Minibinder variants against the ribonuclease VapC

The starting design was a 77-residue minibinder that sat with its first two helices against a largely helical surface of the bacterial ribonuclease VapC. All structures and binding effects described here were computed, and none was measured in a laboratory.

Target sequence: MISLDACILIYALEDRGEAGDRVRQALARTDDRIAVSPLVLHECLIKPLRDGDLETRSRLLSAYARMVHLELDETVFLHAAELRARHGLKTPDALHLAAAQLSGCREFWTNDARLVTASRGLAVDVVSA

Starting binder sequence: MSRPEKRQVWYREVLKGLVQRFMRARREGDAEEAEYVFNRIMLLSDVAVANDPAAEEILRPYVEEARRDHAEDQANQ

Predicted complex (target, then binder):
Amino acid sequence: MISLDACILIYALEDRGEAGDRVRQALARTDDRIAVSPLVLHECLIKPLRDGDLETRSRLLSAYARMVHLELDETVFLHAAELRARHGLKTPDALHLAAAQLSGCREFWTNDARLVTASRGLAVDVVSA
Amino acid sequence: MSRPEKRQVWYREVLKGLVQRFMRARREGDAEEAEYVFNRIMLLSDVAVANDPAAEEILRPYVEEARRDHAEDQANQ
Repeated sequence: MISLDACILIYALEDRGEAGDRVRQALARTDDRIAVSPLVLHECLIKPLRDGDLETRSRLLSAYARMVHLELDETVFLHAAELRARHGLKTPDALHLAAAQLSGCREFWTNDARLVTASRGLAVDVVSA
Repeated sequence: MSRPEKRQVWYREVLKGLVQRFMRARREGDAEEAEYVFNRIMLLSDVAVANDPAAEEILRPYVEEARRDHAEDQANQ
């Protein structure tokens, strides 16, 4: 199973350039199930809600409904706190990484080089050439 | 071939492969896998069309086949 950072979902849906094409190709090539947490949806909805962009909001909700949903339960929060204490991660990043680890995800797809470096192979940058 | 044309060929081959995976899961009675692959087909089609509207006509046969077969499976539950 592969989990997505919010930026990856945004690239897939909105970026018509080569970065978006790389993300869409990665999504199409993987045989793994694609998963997101509710935190990803929360993060993606901020801009469309602020801008009144109903079309983007609808596409996000539709895409989210098509994926496996990761739960953010007490166990995930406790593990994320350990990751923050050990690696100095921000809360959203730690929750994403904790959810990916505890659900047995093979990879966590992101554009954040700090997560790629810190995770030793779990976090993967699928956006950069 | 132009970049849009290369992208359209690539989407067709990917969706064709996903439809074959969907049909295999249905033949094997793996309902969880079949539901997952159906959602993958719909997601990738929506993503492709949103970024290349000309792709809709090219991908429609694969999407409609999967949608028809999925509806049949739901009716038989």

On the binder's first helix, R3 lay against target E18, R7 formed a salt bridge with target D21, W10 covered target R24, Q25 and A28, and V14 also met A28. On the second helix, E33 paired with target R33, while Y36 and R40 hydrogen-bonded to the target backbone between L27 and D32. Binder N39 and M42 met target R66, and binder L43 and L44 rested on a mostly nonpolar patch that included target L27, A28, A63 and M67. Toward the end of that helix, V47, A50 and N51 lay among the target arginines R16, R24 and R59. This design was the first running best, and each trial was made from the running best at the time.

In trial 1, predicted affinity for the E33D variant stayed about the same. Binder E33 had formed a salt bridge with target R33, whereas aspartate, with the same charge on a shorter side chain, held no lasting contact. The bridge therefore appeared to contribute little, and the starting design remained the running best.

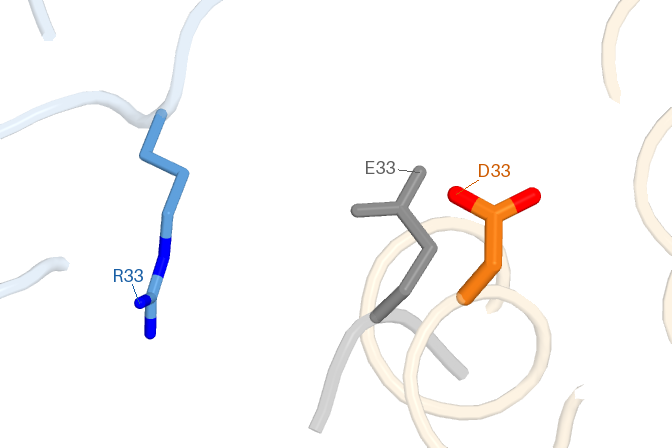
E33D beside target R33, with the old side chain in gray, the new one in orange and the target in blue. In every panel, a dashed line is a polar contact in that particular model; the discussion ignores those that don't recur across predictions.

In trial 2, the binder given L43F was predicted to bind about as well as before. Leucine had touched target A63, R66 and M67. The larger ring kept A63 and M67, left R66 and reached target L9 and L27. This patch seemed to accommodate either hydrophobic side chain without rewarding the extra bulk, and L43 was retained.

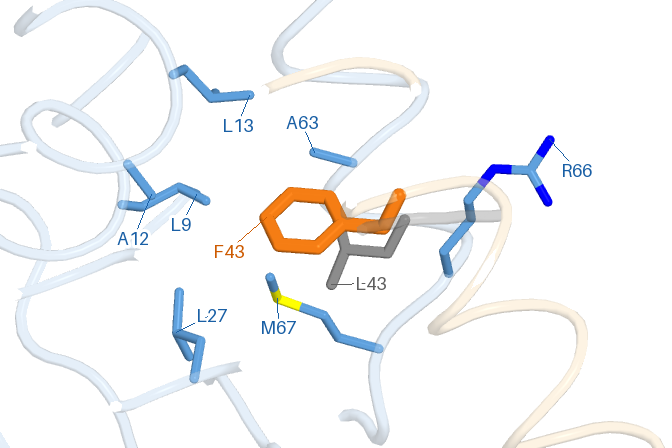
L43F among target L9, L27, A63, R66 and M67.

In trial 3, N51M seemed to hurt predicted binding. Binder N51 had hydrogen-bonded to target R24 and the backbone of target A12, while lying against target R16. With methionine, the binder could not be placed reliably, so its new contacts were unknown. The longer side chain may have fitted poorly at this end of the second helix. The edit was dropped.

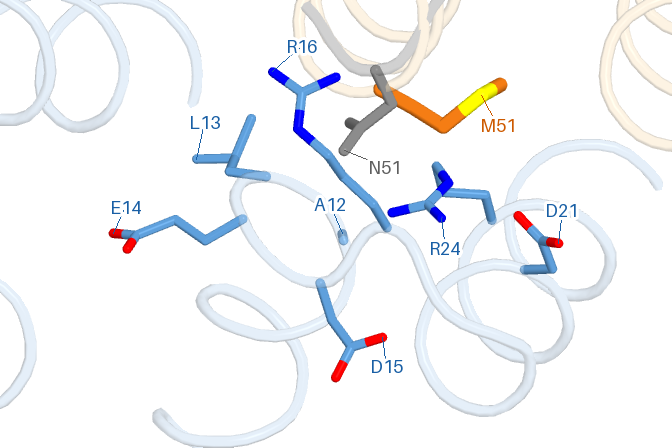
N51M with target A12, R16, R24 and their neighbours.

Against the running best, L43K+L44I in trial 4 lost heavily on predicted binding. The two leucines had covered target L27, A28, A63, R66 and M67, and the variant had no dependable docked position. Lysine would bring a positive charge onto a nonpolar patch beside an arginine, while isoleucine branches close to the backbone and packs differently from leucine. Either could have been responsible, and neither was kept.

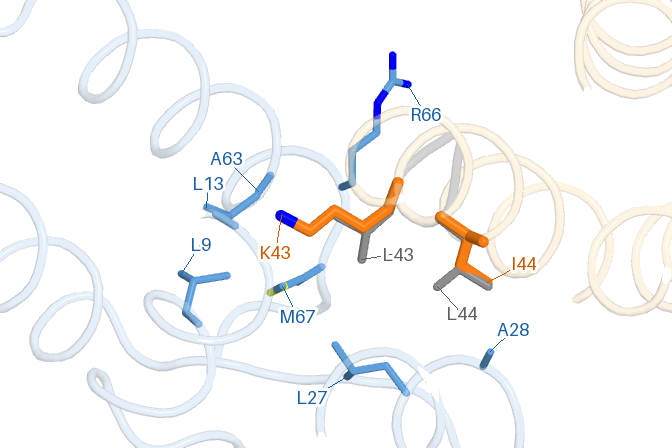
L43K+L44I laid onto the earlier design's pose, with target L27, A28, A63, R66 and M67.

In trial 5, predicted affinity for the N51E variant went down. Asparagine's hydrogen bonds to target A12 and R24 gave way to a complex too uncertain to read. A negative charge might have been expected to suit target R16 and R24, but glutamate fared like methionine, suggesting that side-chain length mattered more here than charge. The running best was unchanged.

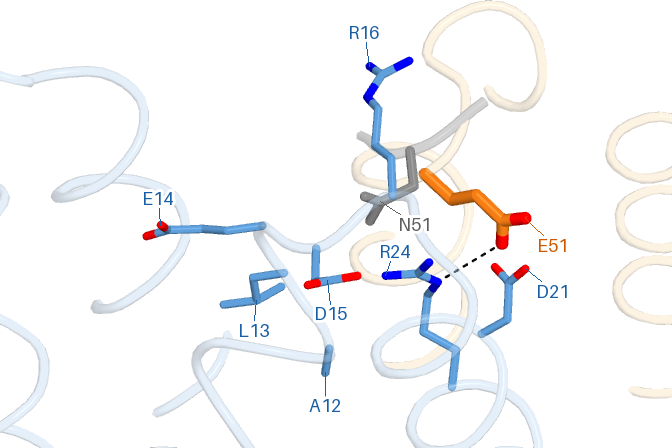
N51E near target A12, D15, R16, D21 and R24.

In trial 6, the binder given L44F was predicted to bind the target far better. Leucine had rested on target L27 and A28, yet phenylalanine showed no consistent contact in this model. Binder Y36 gained target V68 and lost its hydrogen bond to target D32, while binder L43 lost target R66 and M67. These shifts did not explain so large a gain. L44F was carried forward in the new running best.

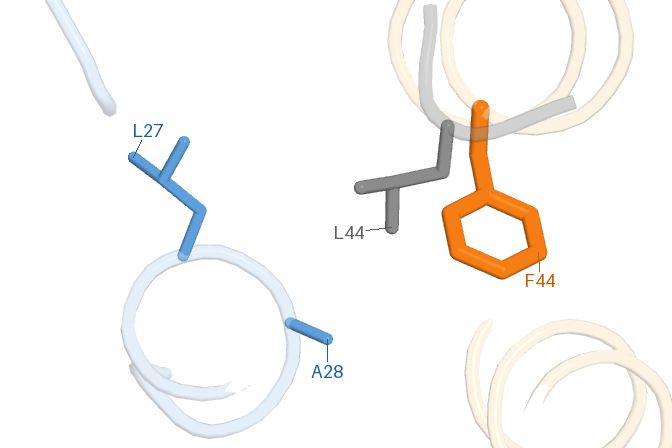
L44F with target L27 and A28.

In trial 7, R7M+W10F seemed to help modelled binding. Binder R7 had bonded to target D21 and the backbone of target R16, whereas methionine only grazed target Q25. At binder position 10, phenylalanine kept target Q25 and A28 and exchanged R24 for R29. Binder R40 also gained a hydrogen bond to the backbone of target D32. The smaller side chains may have let the helices settle better, but their separate effects were unknown. Both edits joined the running best.

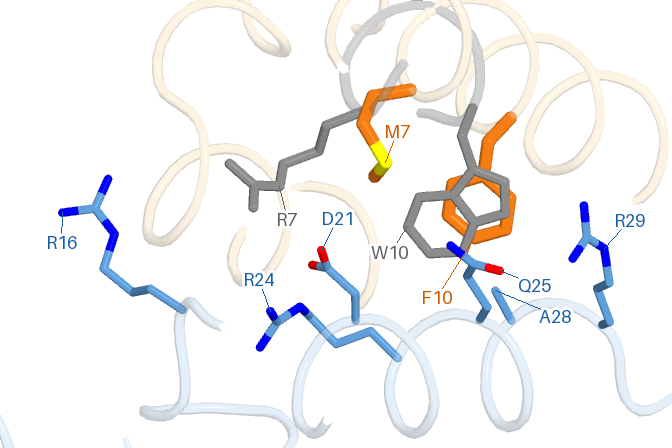
R7M+W10F with target R16, D21, R24, Q25, A28 and R29.

Against the running best, N39Y in trial 8 lost by a wide margin on predicted binding. Binder N39 had lain against target R66 and hydrogen-bonded to it, while tyrosine found no stable partner. A new salt bridge from binder D46 to target R66 evidently did not compensate. A compact polar group seemed to suit this spot better than a bulky ring, and N39 stayed.

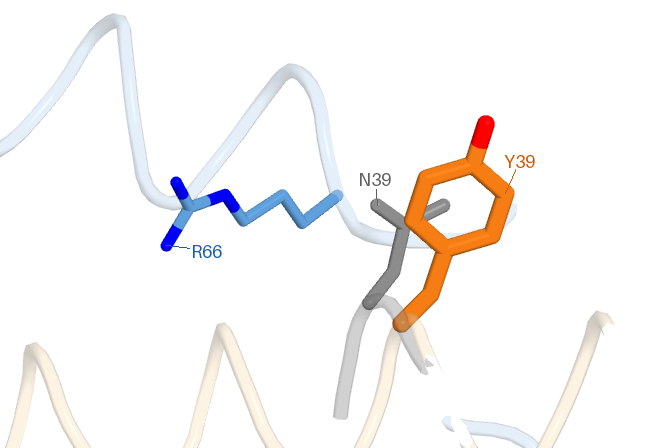
N39Y beside target R66.

In trial 9, computed affinity for the F10R variant fell sharply. The binder's ring had spanned target Q25, A28 and R29, but arginine touched only Q25. The edit probably removed useful nonpolar cover from the alanine while putting a positive charge near target R24 and R29. It was not carried forward.

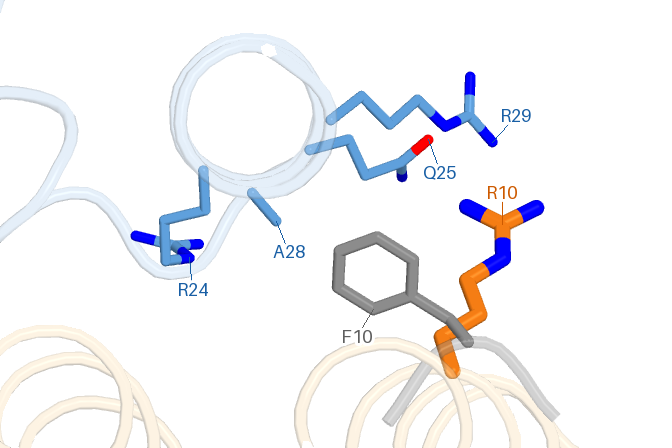
F10R with target R24, Q25, A28 and R29.

In trial 10, the binder given R40H was expected to bind much as before. Binder R40 had hydrogen-bonded to the backbone of target L27, A28, T30 and D32, whereas histidine only brushed target L27 and I34. Binder M7 and N51 gained contacts elsewhere, which may have offset the loss, or the arginine's bonds may have been worth less than they looked. R40 was retained.

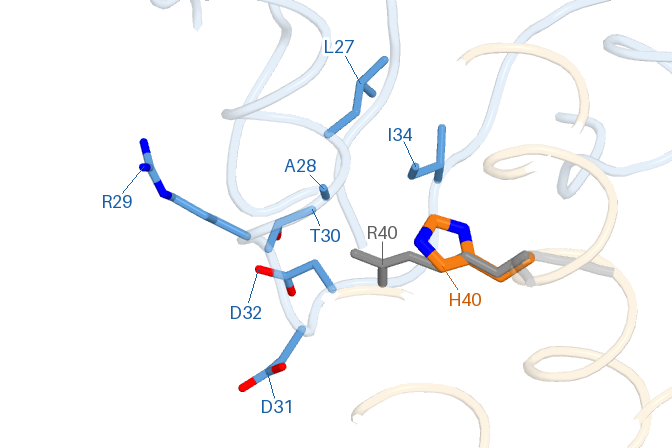
R40H beside target L27, A28, T30, D32 and I34.

In trial 11, Q8R seemed not to matter for predicted binding. Neither glutamine nor arginine at this first-helix position held a contact with the target, so the added charge probably had little to act on. Binder R3 and M7 picked up some packing nearby without a clear effect, and the running best stood.

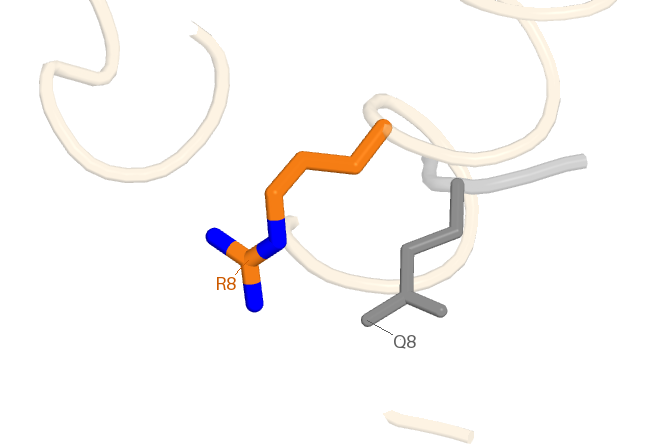
Q8R on the binder, with no target residue near enough to draw.

Against the running best, V14M in trial 12 lost on modelled binding. Both side chains touched target A28, so the longer methionine gained no new partner. Meanwhile binder R21 lost its hydrogen bond to the backbone of target D31, and binder Y36 left target V68. Valine may already have filled the available space, with extra length disturbing the fit nearby. V14 was kept.

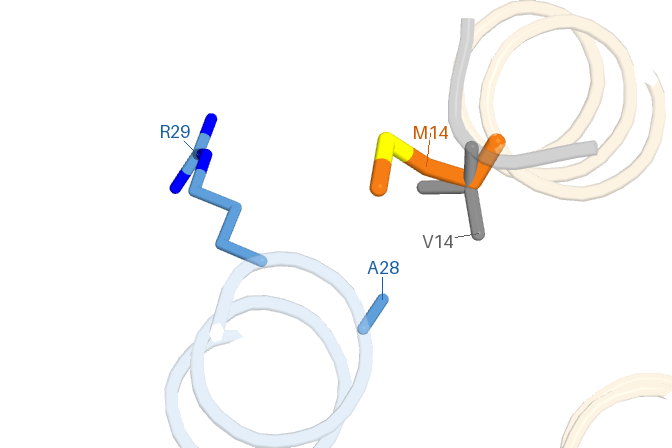
V14M with target A28 and R29.

In trial 13, predicted affinity for the Y11F variant went up. Tyrosine at this first-helix position had made no persistent contact, but phenylalanine lay against target R24. Binder R3 also gained packing with target G17 and E18, as did binder M7 with target D21. Removing the hydroxyl, which is costly to bury without a partner, may have let the ring approach the arginine's side chain. Y11F became part of the running best.

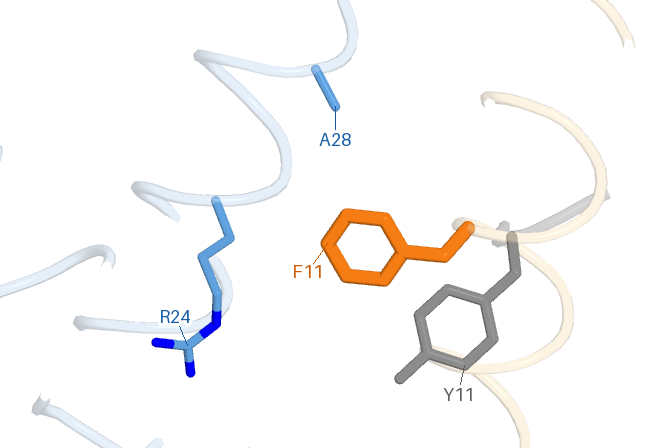
Y11F with target R24 and A28.

In trial 14, the binder given F10K was predicted to bind far worse. Phenylalanine had covered target Q25, A28 and R29, and with lysine no trustworthy arrangement of the complex emerged. Together with F10R, this suggested that a flexible, positively charged side chain was a poor substitute for a ring on a surface flanked by arginines. F10 remained.

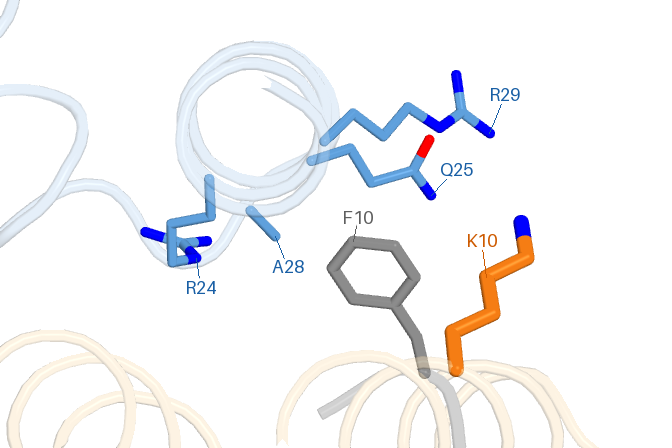
F10K with target R24, Q25, A28 and R29.

In trial 15, M23E appeared to make no real difference to computed binding. Neither residue at this position on the binder's first helix engaged the target, and no other contacts changed. That probably explained why a switch from nonpolar to charged was tolerated. The edit was not kept.

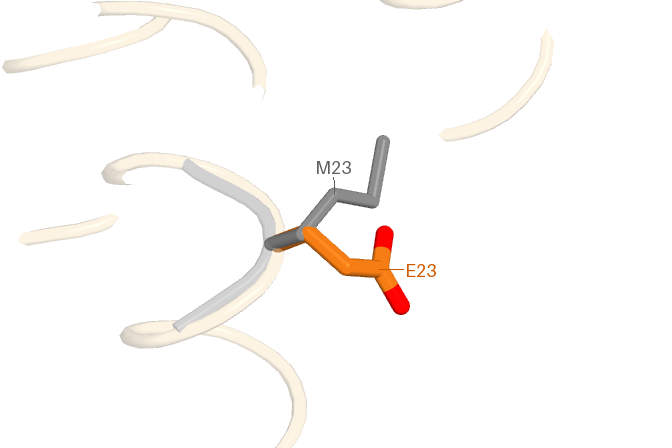
M23E on the binder, with no target residue close enough to show.

Against the running best, R3T in trial 16 lost badly on predicted binding. By this stage binder R3 formed a salt bridge with target D21, hydrogen-bonded to the backbone of target R16 and lay along target G17 and E18. The short, neutral threonine kept none of this, although binder M1 moved onto E18. R3 seemed to have taken over the bonds once made by binder R7, and it was retained.

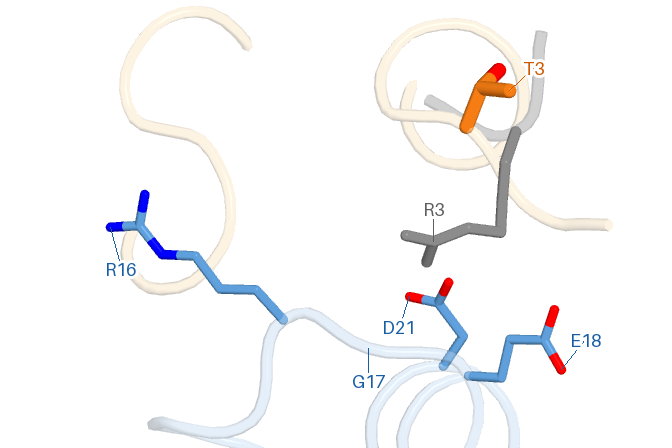
R3T with target R16, G17, E18 and D21.

In trial 17, predicted affinity for the N51G variant rose. Glycine gave up asparagine's hydrogen bonds to target A12 and R24 and only skimmed target R16 and R24. Elsewhere, binder F11 reached target A28, and binder R21 and Y36 bonded to target D31, though binder R40 lost its bond to target L27. Since the longer methionine and glutamate had both done worse here, removing the side chain may have relieved crowding or freed the backbone at the helix end. N51G was carried forward.

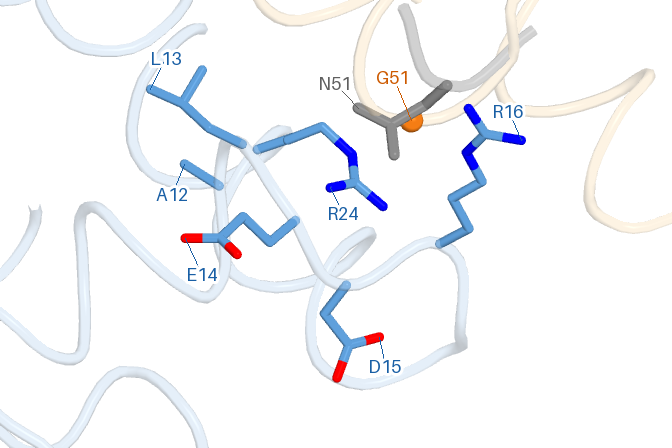
N51G with target A12, L13, R16 and R24.

In trial 18, the binder given F44H was predicted to bind about equally well. In the running best, F44 now rested on target L27, A28 and I34, and histidine kept L27 and A28. With phenylalanine far ahead of leucine earlier and level with histidine here, a flat ring may have mattered more than hydrophobicity alone. F44 stayed.

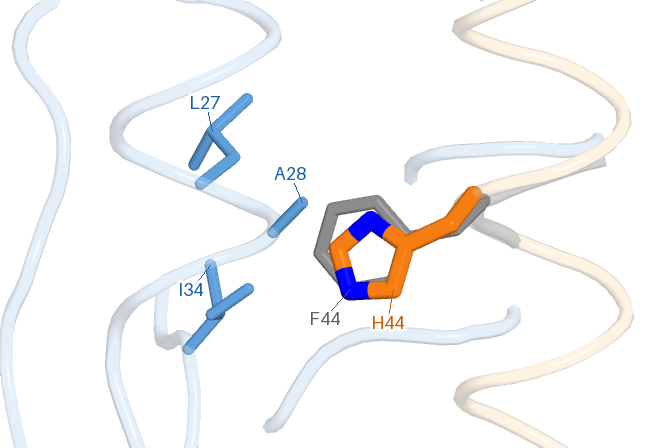
F44H with target L27, A28 and I34.

The best design overall was the one from trial 17, carrying R7M+W10F+Y11F+L44F+N51G. It ranked far above the starting design in predicted binding, and its interface was modelled with confidence.

Final binder sequence: MSRPEKMQVFFREVLKGLVQRFMRARREGDAEEAEYVFNRIMLFSDVAVAGDPAAEEILRPYVEEARRDHAEDQANQ

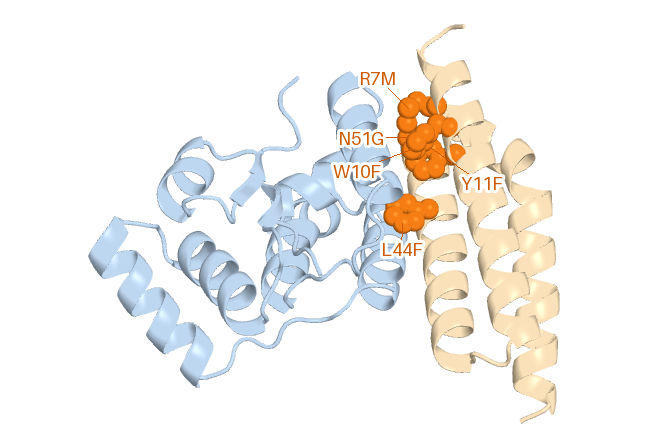
The whole final complex, with the target in pale blue, the binder in pale orange and the side chains that differ from the start as orange spheres.

Overall, the predictions favored aromatic rings gathered around the target helix from R24 to R29. Phenylalanine served at binder positions 10, 11 and 44, with histidine a comparable choice at 44, although the advantage of F10 over tryptophan was seen only together with M7. Beside these rings, the models preferred a compact valine at binder position 14 and accepted leucine or phenylalanine at 43. Around the edges they favored arginine at binder position 3, reaching target D21 and the adjacent loop, asparagine at 39, facing target R66, and glycine at 51.

The predictions argued against a positive charge at binder position 10, a short neutral residue such as threonine at 3, a bulky ring at 39, longer side chains at 14 or 51, and the combination L43K+L44I. The edits tried at binder positions 8, 23, 33 and 40 changed little, even where they removed a salt bridge or hydrogen bonds. What the predictions favored for this target was close-fitting rings at the centre, well-placed polar contacts at binder positions 3 and 39, and little bulk at the end of the second helix.